Nanobody substitutions against a MoaD/ThiS family protein

The surface this nanobody covers on its target, a MoaD/ThiS family protein from Sphingomonadaceae, spans two strands near the amino terminus, two helical segments and the adjoining loops. Every structure here is computed, and every statement about binding is inferred from those models without any measurement.

Target sequence: MTEVQIELCGRLADQLGRQISAVVPDRGLAVEGLLATLSTTFPPLEVPIASGRIKVCVNDEIVSQDYVVQPQDEVALFPPVSGG

Starting nanobody: DVQLVESGGGLVQPGGSLRLSCAASGRTVSTLGMGWFRQAPGKAREFVVAINPLGFTADAVSLEGRFTISRDNAKNTVYLQINSLRPEDTAVYYCASNELGPYIIPFSDKTYDYWGQGTLVTVSS

Co-folded model of the target and the binder:
Amino acid sequence: MTEVQIELCGRLADQLGRQISAVVPDRGLAVEGLLATLSTTFPPLEVPIASGRIKVCVNDEIVSQDYVVQPQDEVALFPPVSGG
Amino acid sequence: DVQLVESGGGLVQPGGSLRLSCAASGRTVSTLGMGWFRQAPGKAREFVVAINPLGFTADAVSLEGRFTISRDNAKNTVYLQINSLRPEDTAVYYCASNELGPYIIPFSDKTYDYWGQGTLVTVSS
Repeated sequence: MTEVQIELCGRLADQLGRQISAVVPDRGLAVEGLLATLSTTFPPLEVPIASGRIKVCVNDEIVSQDYVVQPQDEVALFPPVSGG
Repeated sequence: DVQLVESGGGLVQPGGSLRLSCAASGRTVSTLGMGWFRQAPGKAREFVVAINPLGFTADAVSLEGRFTISRDNAKNTVYLQINSLRPEDTAVYYCASNELGPYIIPFSDKTYDYWGQGTLVTVSS
């Protein structure tokens, strides 16, 4: 297992801070698995995640839930209105 | 409940080193997320370094490796090793804990549940 740095933006940052680190398998973790971990860890994220309202960017590109996050990836999470 | 007591603060010279201790009671530190924060006079409290139950650590990028957390399960204690001390490291240092499980290391003080009283580190100029 290894860690991935995750930036939180908008009101996510207001709740949880601008940065967290997540521990993932060495071969990676699908975005849906990462979101499930966050939903379990932070109950206020359960509804936004289940409703599909959290945007996930990896290396500056929006990705789907089946994208496999790698340890070296730069990950950012946005609420749906934060990008302007 | 978790109770946390920091110790080891004091007056040190620039370039020196110091080790702070955080003795925990009520819970075993190996089951907790544990972190160090600091607050300089007139400034917001800032994240320094943390360790999760699995032993993974993360530190503030701005502090670039001068701050290291370690854990001694036999003594139920976490430590902060501070190297190459600078006057700007003068602050009250706080130990804090969370119960966020083994997979997340949070950096925000809002995500930590229990806090020690703090220990003052003064680096002479």

Residues are numbered sequentially along each chain, not by an antibody scheme. Each candidate is made from, and compared with, the working design, meaning the best nanobody so far.

The binder's CDR3 rests L100 on target T41 and F42, Y103 on M1, and F107 on Q19 and I20, with backbone hydrogen bonds from Y103 to V23 and F107 to Q19. What do L100F, Y103H and F107L do together?

Prediction: Predicted affinity is much lower, and the complex cannot be modelled reliably. Three interface residues change at once, so none can be singled out.

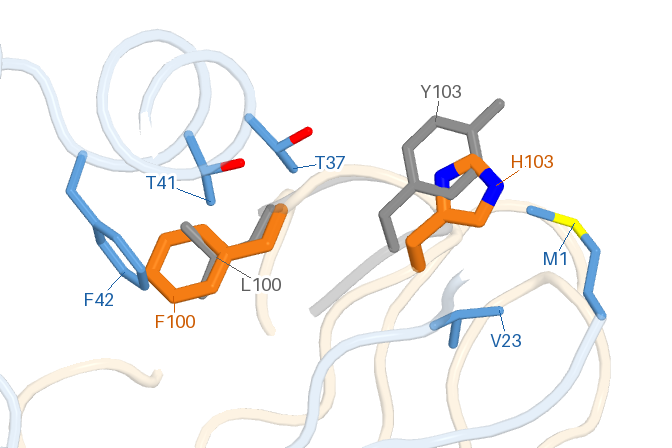
Y103H and L100F are overlaid on the earlier pose, with old side chains gray, new ones orange, and target M1, V23, T37, T41 and F42 blue. Only one of the repeated predictions is pictured each time, with dashes for its possible hydrogen bonds; the text follows the consensus of the predictions, so the two can differ.

In CDR2, binder T57 only grazes target E3. How does T57N fare?

Prediction: It is predicted to be tolerated, with no clear gain, so T57 stays. Asparagine also just brushes E3, which suggests that neither polar side chain contributes much.

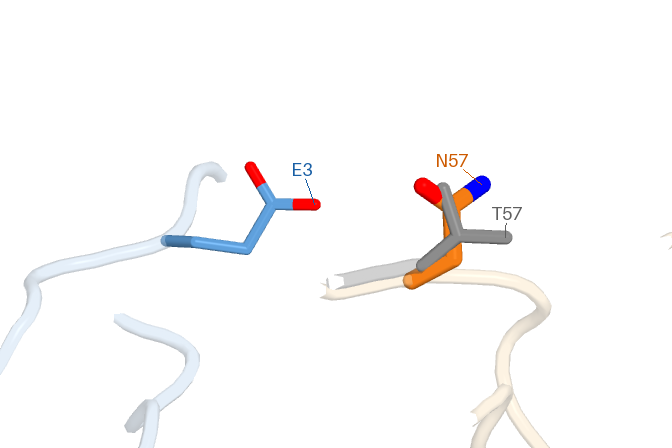
T57N is shown beside target E3.

Binder L100 lies against target T41 and F42, where a helix ends. What follows from L100V?

Prediction: This substitution is predicted to be damaging, and the binder's placement becomes uncertain. Valine is hydrophobic but shorter, and may not reach the patch that leucine covers.

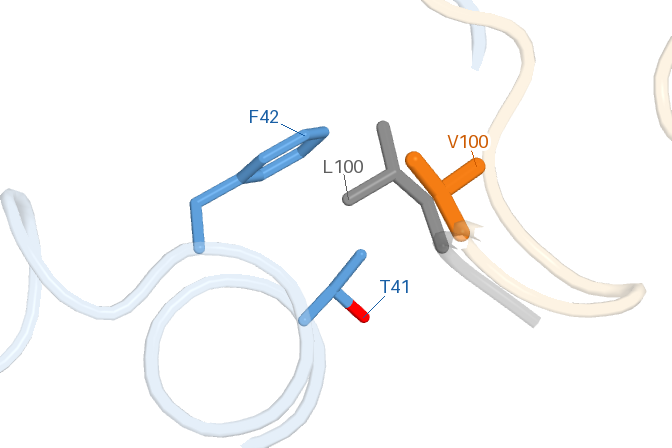
L100V appears with target T41 and F42.

Binder F56, in CDR2, contacts target M1, T2 and V23. What happens when F56Y adds a hydroxyl to the ring?

Prediction: The candidate has far lower predicted affinity, and no dependable pose emerges. The hydroxyl may be hard to accommodate beside the nonpolar M1 and V23.

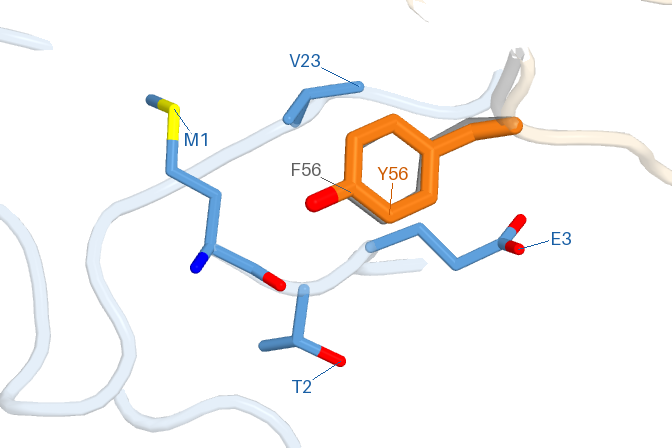
F56Y is overlaid on the earlier pose near target M1, T2, E3 and V23.

Binder E99 has no consistent target contact, F107 meets target Q19 and I20, and T111 touches target L16. What is the effect of combining E99N, F107H and T111L?

Prediction: Predicted affinity is higher, and all three enter the working design. H107 keeps the old contacts, including the backbone bond to target Q19, while reaching Q5 and hydrogen bonding to S21. L111 spans target L16 and F42, N99 still has no steady partner, and binder I104 loses contact with target I20. Histidine plausibly suits the polar strand surface and leucine the hydrophobic patch, but their contributions cannot be separated from each other or from the loss of charge at 99.

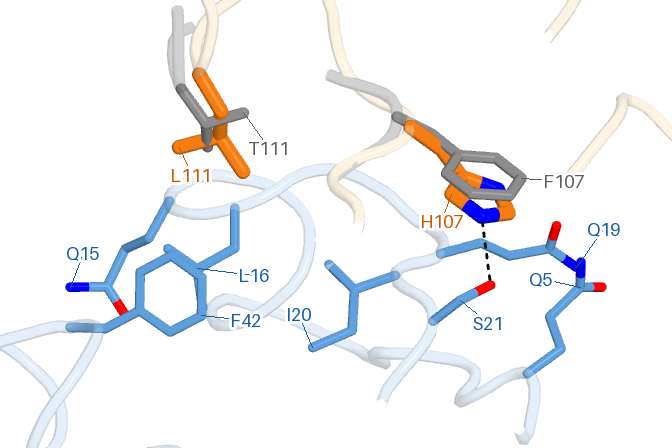
F107H and T111L are shown with target Q5, L16, Q19, I20, S21 and F42.

Binder Y103 touches target M1 and bonds to the V23 backbone, S108 skims L16, G17 and Q19, and L111 covers L16 and F42. How does a candidate with Y103G, S108D and L111Y compare?

Prediction: The set is predicted to be severely damaging and yields no trustworthy complex. A looser backbone, a new charge or a bulky ring could each be responsible.

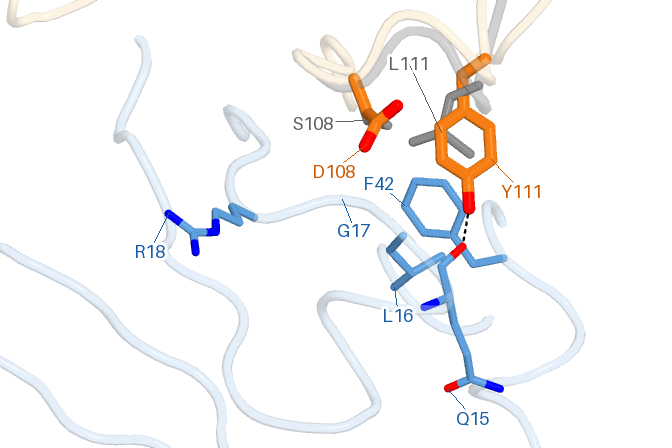
L111Y and S108D appear with target Q15, L16, G17, R18 and F42.

Binder H107 sits against target Q5, Q19 and I20, hydrogen bonding to S21 and the Q19 backbone. What does H107K change?

Prediction: Predicted affinity is about the same, and H107 is retained. Lysine lacks the backbone bond but still contacts Q19 and I20, and it hydrogen bonds to Q5 and S21. This polar surface seems to accept either side chain as a partner.

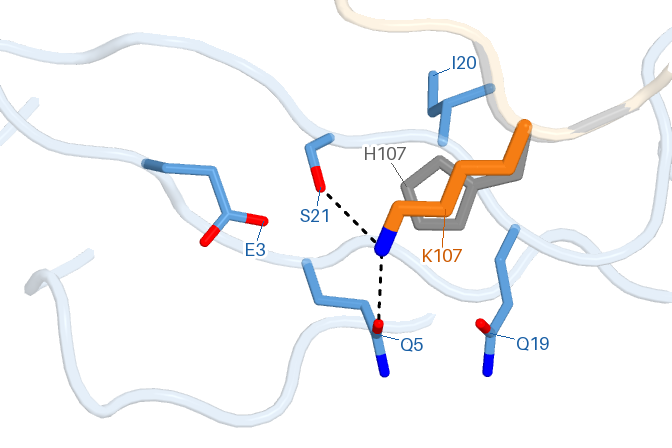
H107K is shown among target E3, Q5, Q19, I20 and S21.

Binder I104 nestles between strand and helix, against target A22, T41 and F42. What comes of I104S?

Prediction: Predicted affinity is far lower, with no reliable bound arrangement. Small, polar serine probably leaves a largely nonpolar hollow unfilled.

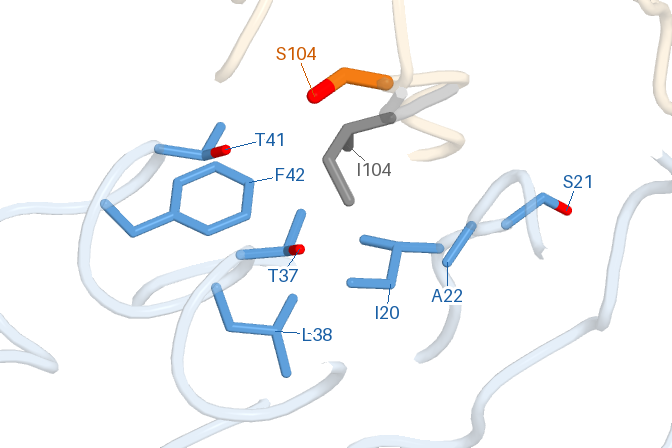
I104S is overlaid on the earlier pose among target I20, A22, T37, L38, T41 and F42.

Binder Y103 leans on target M1 and pairs its backbone with V23. How does Y103L fare?

Prediction: The substitution is predicted to be advantageous and joins the working design. Leucine preserves the backbone bond and contacts target T37 in place of M1. The ring appears dispensable, and an aliphatic side chain may fit better beside the helix.

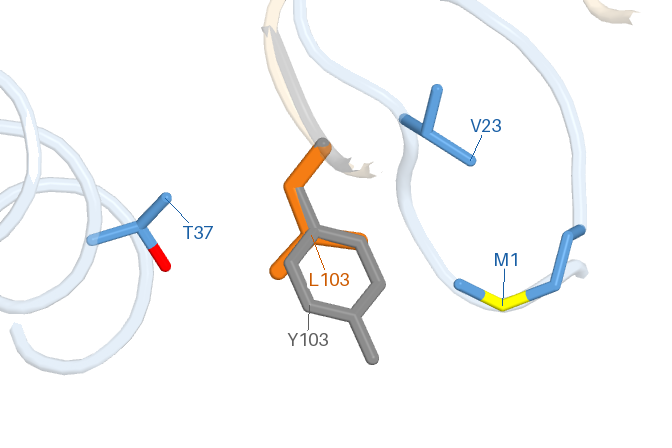
Y103L appears with target M1, V23 and T37.

With the CDR3 substitutions now in place, binder F56 still contacts target M1, T2 and V23. What does F56Y do in this setting?

Prediction: Predicted affinity is lower, so F56 stays. This time the complex can be modelled, with tyrosine touching M1 and V23 and exchanging T2 for target E3. Two losses in different backgrounds suggest that the site disfavors the hydroxyl's polarity or extra length.

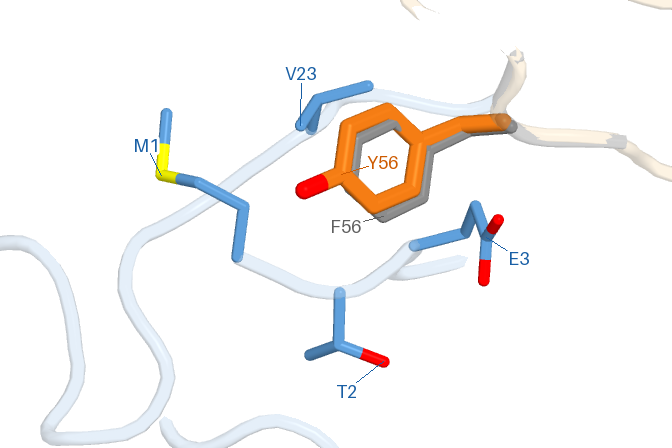
F56Y is shown with target M1, T2, E3 and V23.

Binder L100 continues to cover target T41 and F42. What is the effect of L100P?

Prediction: Proline is predicted to be highly damaging, and the binder finds no convincing position. It removes leucine's reach and restricts the backbone, which may distort CDR3.

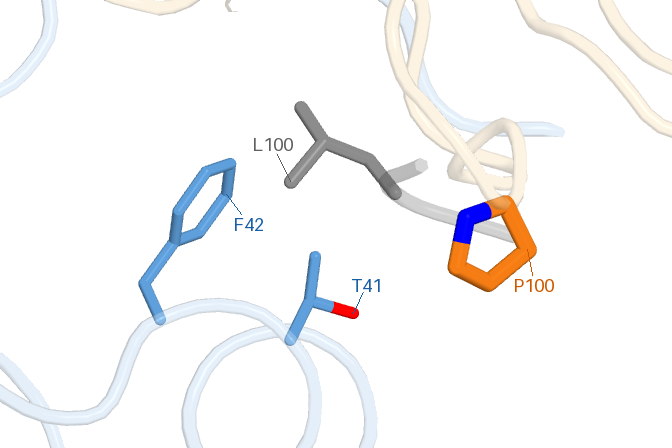
L100P is overlaid on the earlier pose beside target T41 and F42.

Binder I104 now touches target A22, T37, T41 and F42. What happens when I104L moves the side chain's branch point?

Prediction: The candidate has higher predicted affinity and becomes the working design. Leucine keeps those contacts and adds target I20 and L38. Because the two residues are isomers, the gain probably comes from a shape that better fills the space between strand and helix.

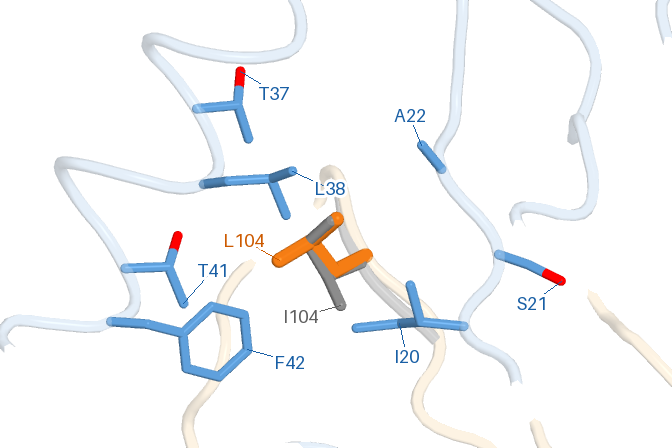
I104L is shown among target I20, A22, T37, L38, T41 and F42.

Binder L100 contacts target T41 and F42, P102 grazes V23, and H107 lies on Q5, Q19 and I20 while bonding to S21. What do L100E, P102I and H107Y do together?

Prediction: Predicted affinity is much lower, and there is no dependable model of the interface. A charge beside target F42 is a plausible cause, though losing the proline or enlarging residue 107 could also matter.

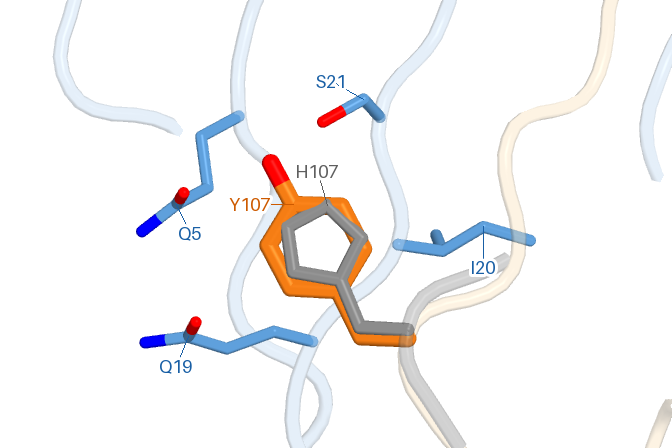
H107Y is overlaid on the earlier pose with target Q5, Q19, I20 and S21.

Binder S108 makes only glancing contact with target L16, G17 and Q19. How does S108G compare?

Prediction: It is predicted to be damaging, and serine stays. Glycine skims only Q19, yet binder P106 gains contact with target I20, and H107 gains hydrogen bonds to Q19, including one between backbones. The contacts do not explain the loss, although added loop flexibility might.

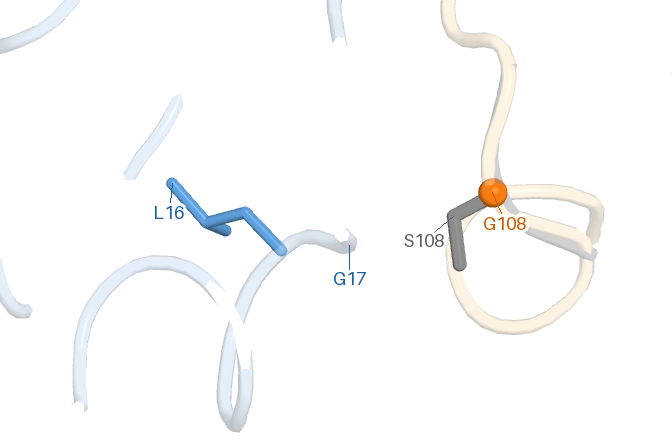
S108G appears beside target L16 and G17.

In the working design, binder F56 rests on target M1 and V23. What follows from F56I?

Prediction: Isoleucine is predicted to be advantageous and is carried forward. It retains M1 and V23 and adds target E3. Elsewhere, binder A58 meets E3, D59 forms a backbone hydrogen bond to target Q5, and H107 bonds to target Q19, while binder I105 loses its packing against S21 but keeps their backbone bond. A smaller hydrophobic residue may let CDR2 settle closer to the target's first strand.

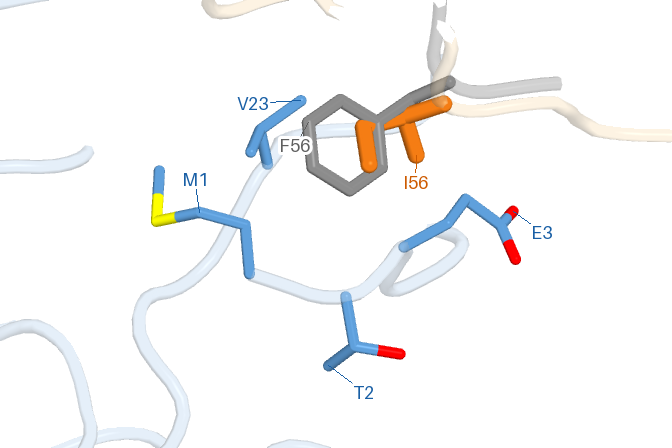
F56I is shown with target M1, T2, E3 and V23.

Binder L111 bridges target L16 and F42. What does L111Y do on its own?

Prediction: Predicted affinity is far lower. Tyrosine touches the same residues, so the contacts alone give no explanation, but its bulk or hydroxyl may suit this hydrophobic patch poorly. It could account for the earlier loss alongside Y103G and S108D, though that does not clear those substitutions.

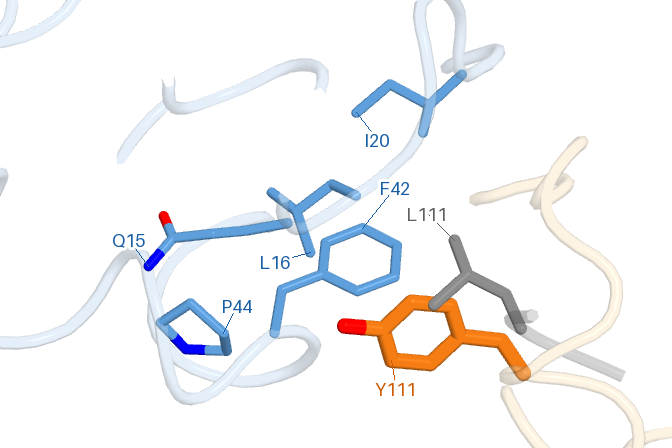
L111Y appears among target Q15, L16, I20, F42 and P44.

Binder L104 contacts target I20, A22, T37, L38, T41 and F42. How does L104F fare?

Prediction: The substitution is predicted to be damaging, so leucine remains. Phenylalanine reaches the same residues, but binder L111 loses contact with target F42. The larger ring may crowd the patch that the two positions share.

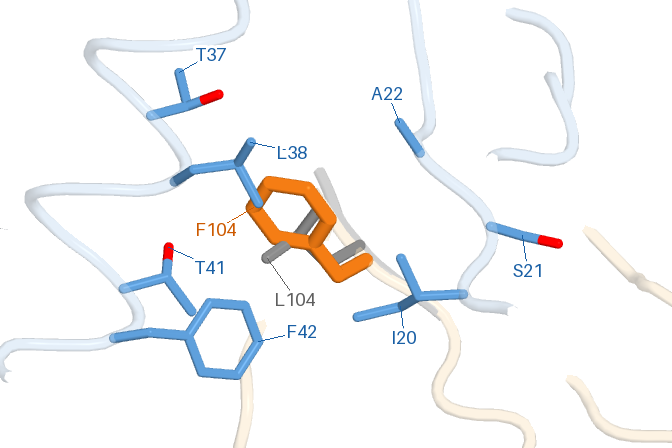
L104F is shown among target I20, A22, T37, L38, T41 and F42.

The best design overall carries F56I, E99N, Y103L, I104L, F107H and T111L. Its predicted affinity is far higher than that of the starting nanobody, and its interface is modelled with confidence.

Final sequence: DVQLVESGGGLVQPGGSLRLSCAASGRTVSTLGMGWFRQAPGKAREFVVAINPLGITADAVSLEGRFTISRDNAKNTVYLQINSLRPEDTAVYYCASNNLGPLLIPHSDKLYDYWGQGTLVTVSS

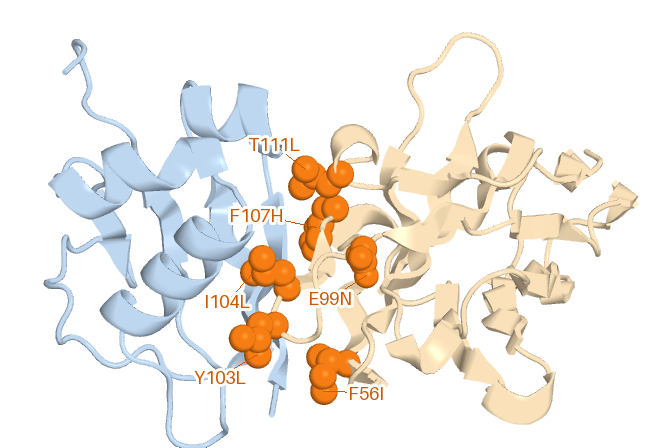
The whole final complex shows the target in pale blue and the binder in pale orange, with side chains that differ from the start as orange spheres.

Against this target, the predictions favor a CDR3 that pairs with a strand while laying aliphatic side chains beside it. The backbones of binder L103 and I105 bond to target V23 and S21. Leucine is the preferred residue among those tried at binder positions 100, 103, 104 and 111: L104 fills the space between strand and helix, L100 and L111 join it around target F42, and L103 rests on target T37.

Around that core, the models favor a compact hydrophobic residue at binder position 56, against target M1 and V23, with binder A58 and D59 meeting the first strand. Position 107 accepts histidine or lysine as a hydrogen-bonding partner for target S21, and binder K110 bonds to the backbone of target D14. The predictions argue against tyrosine at binder positions 56 and 111, serine or phenylalanine at 104, valine or proline at 100, and glycine at 108.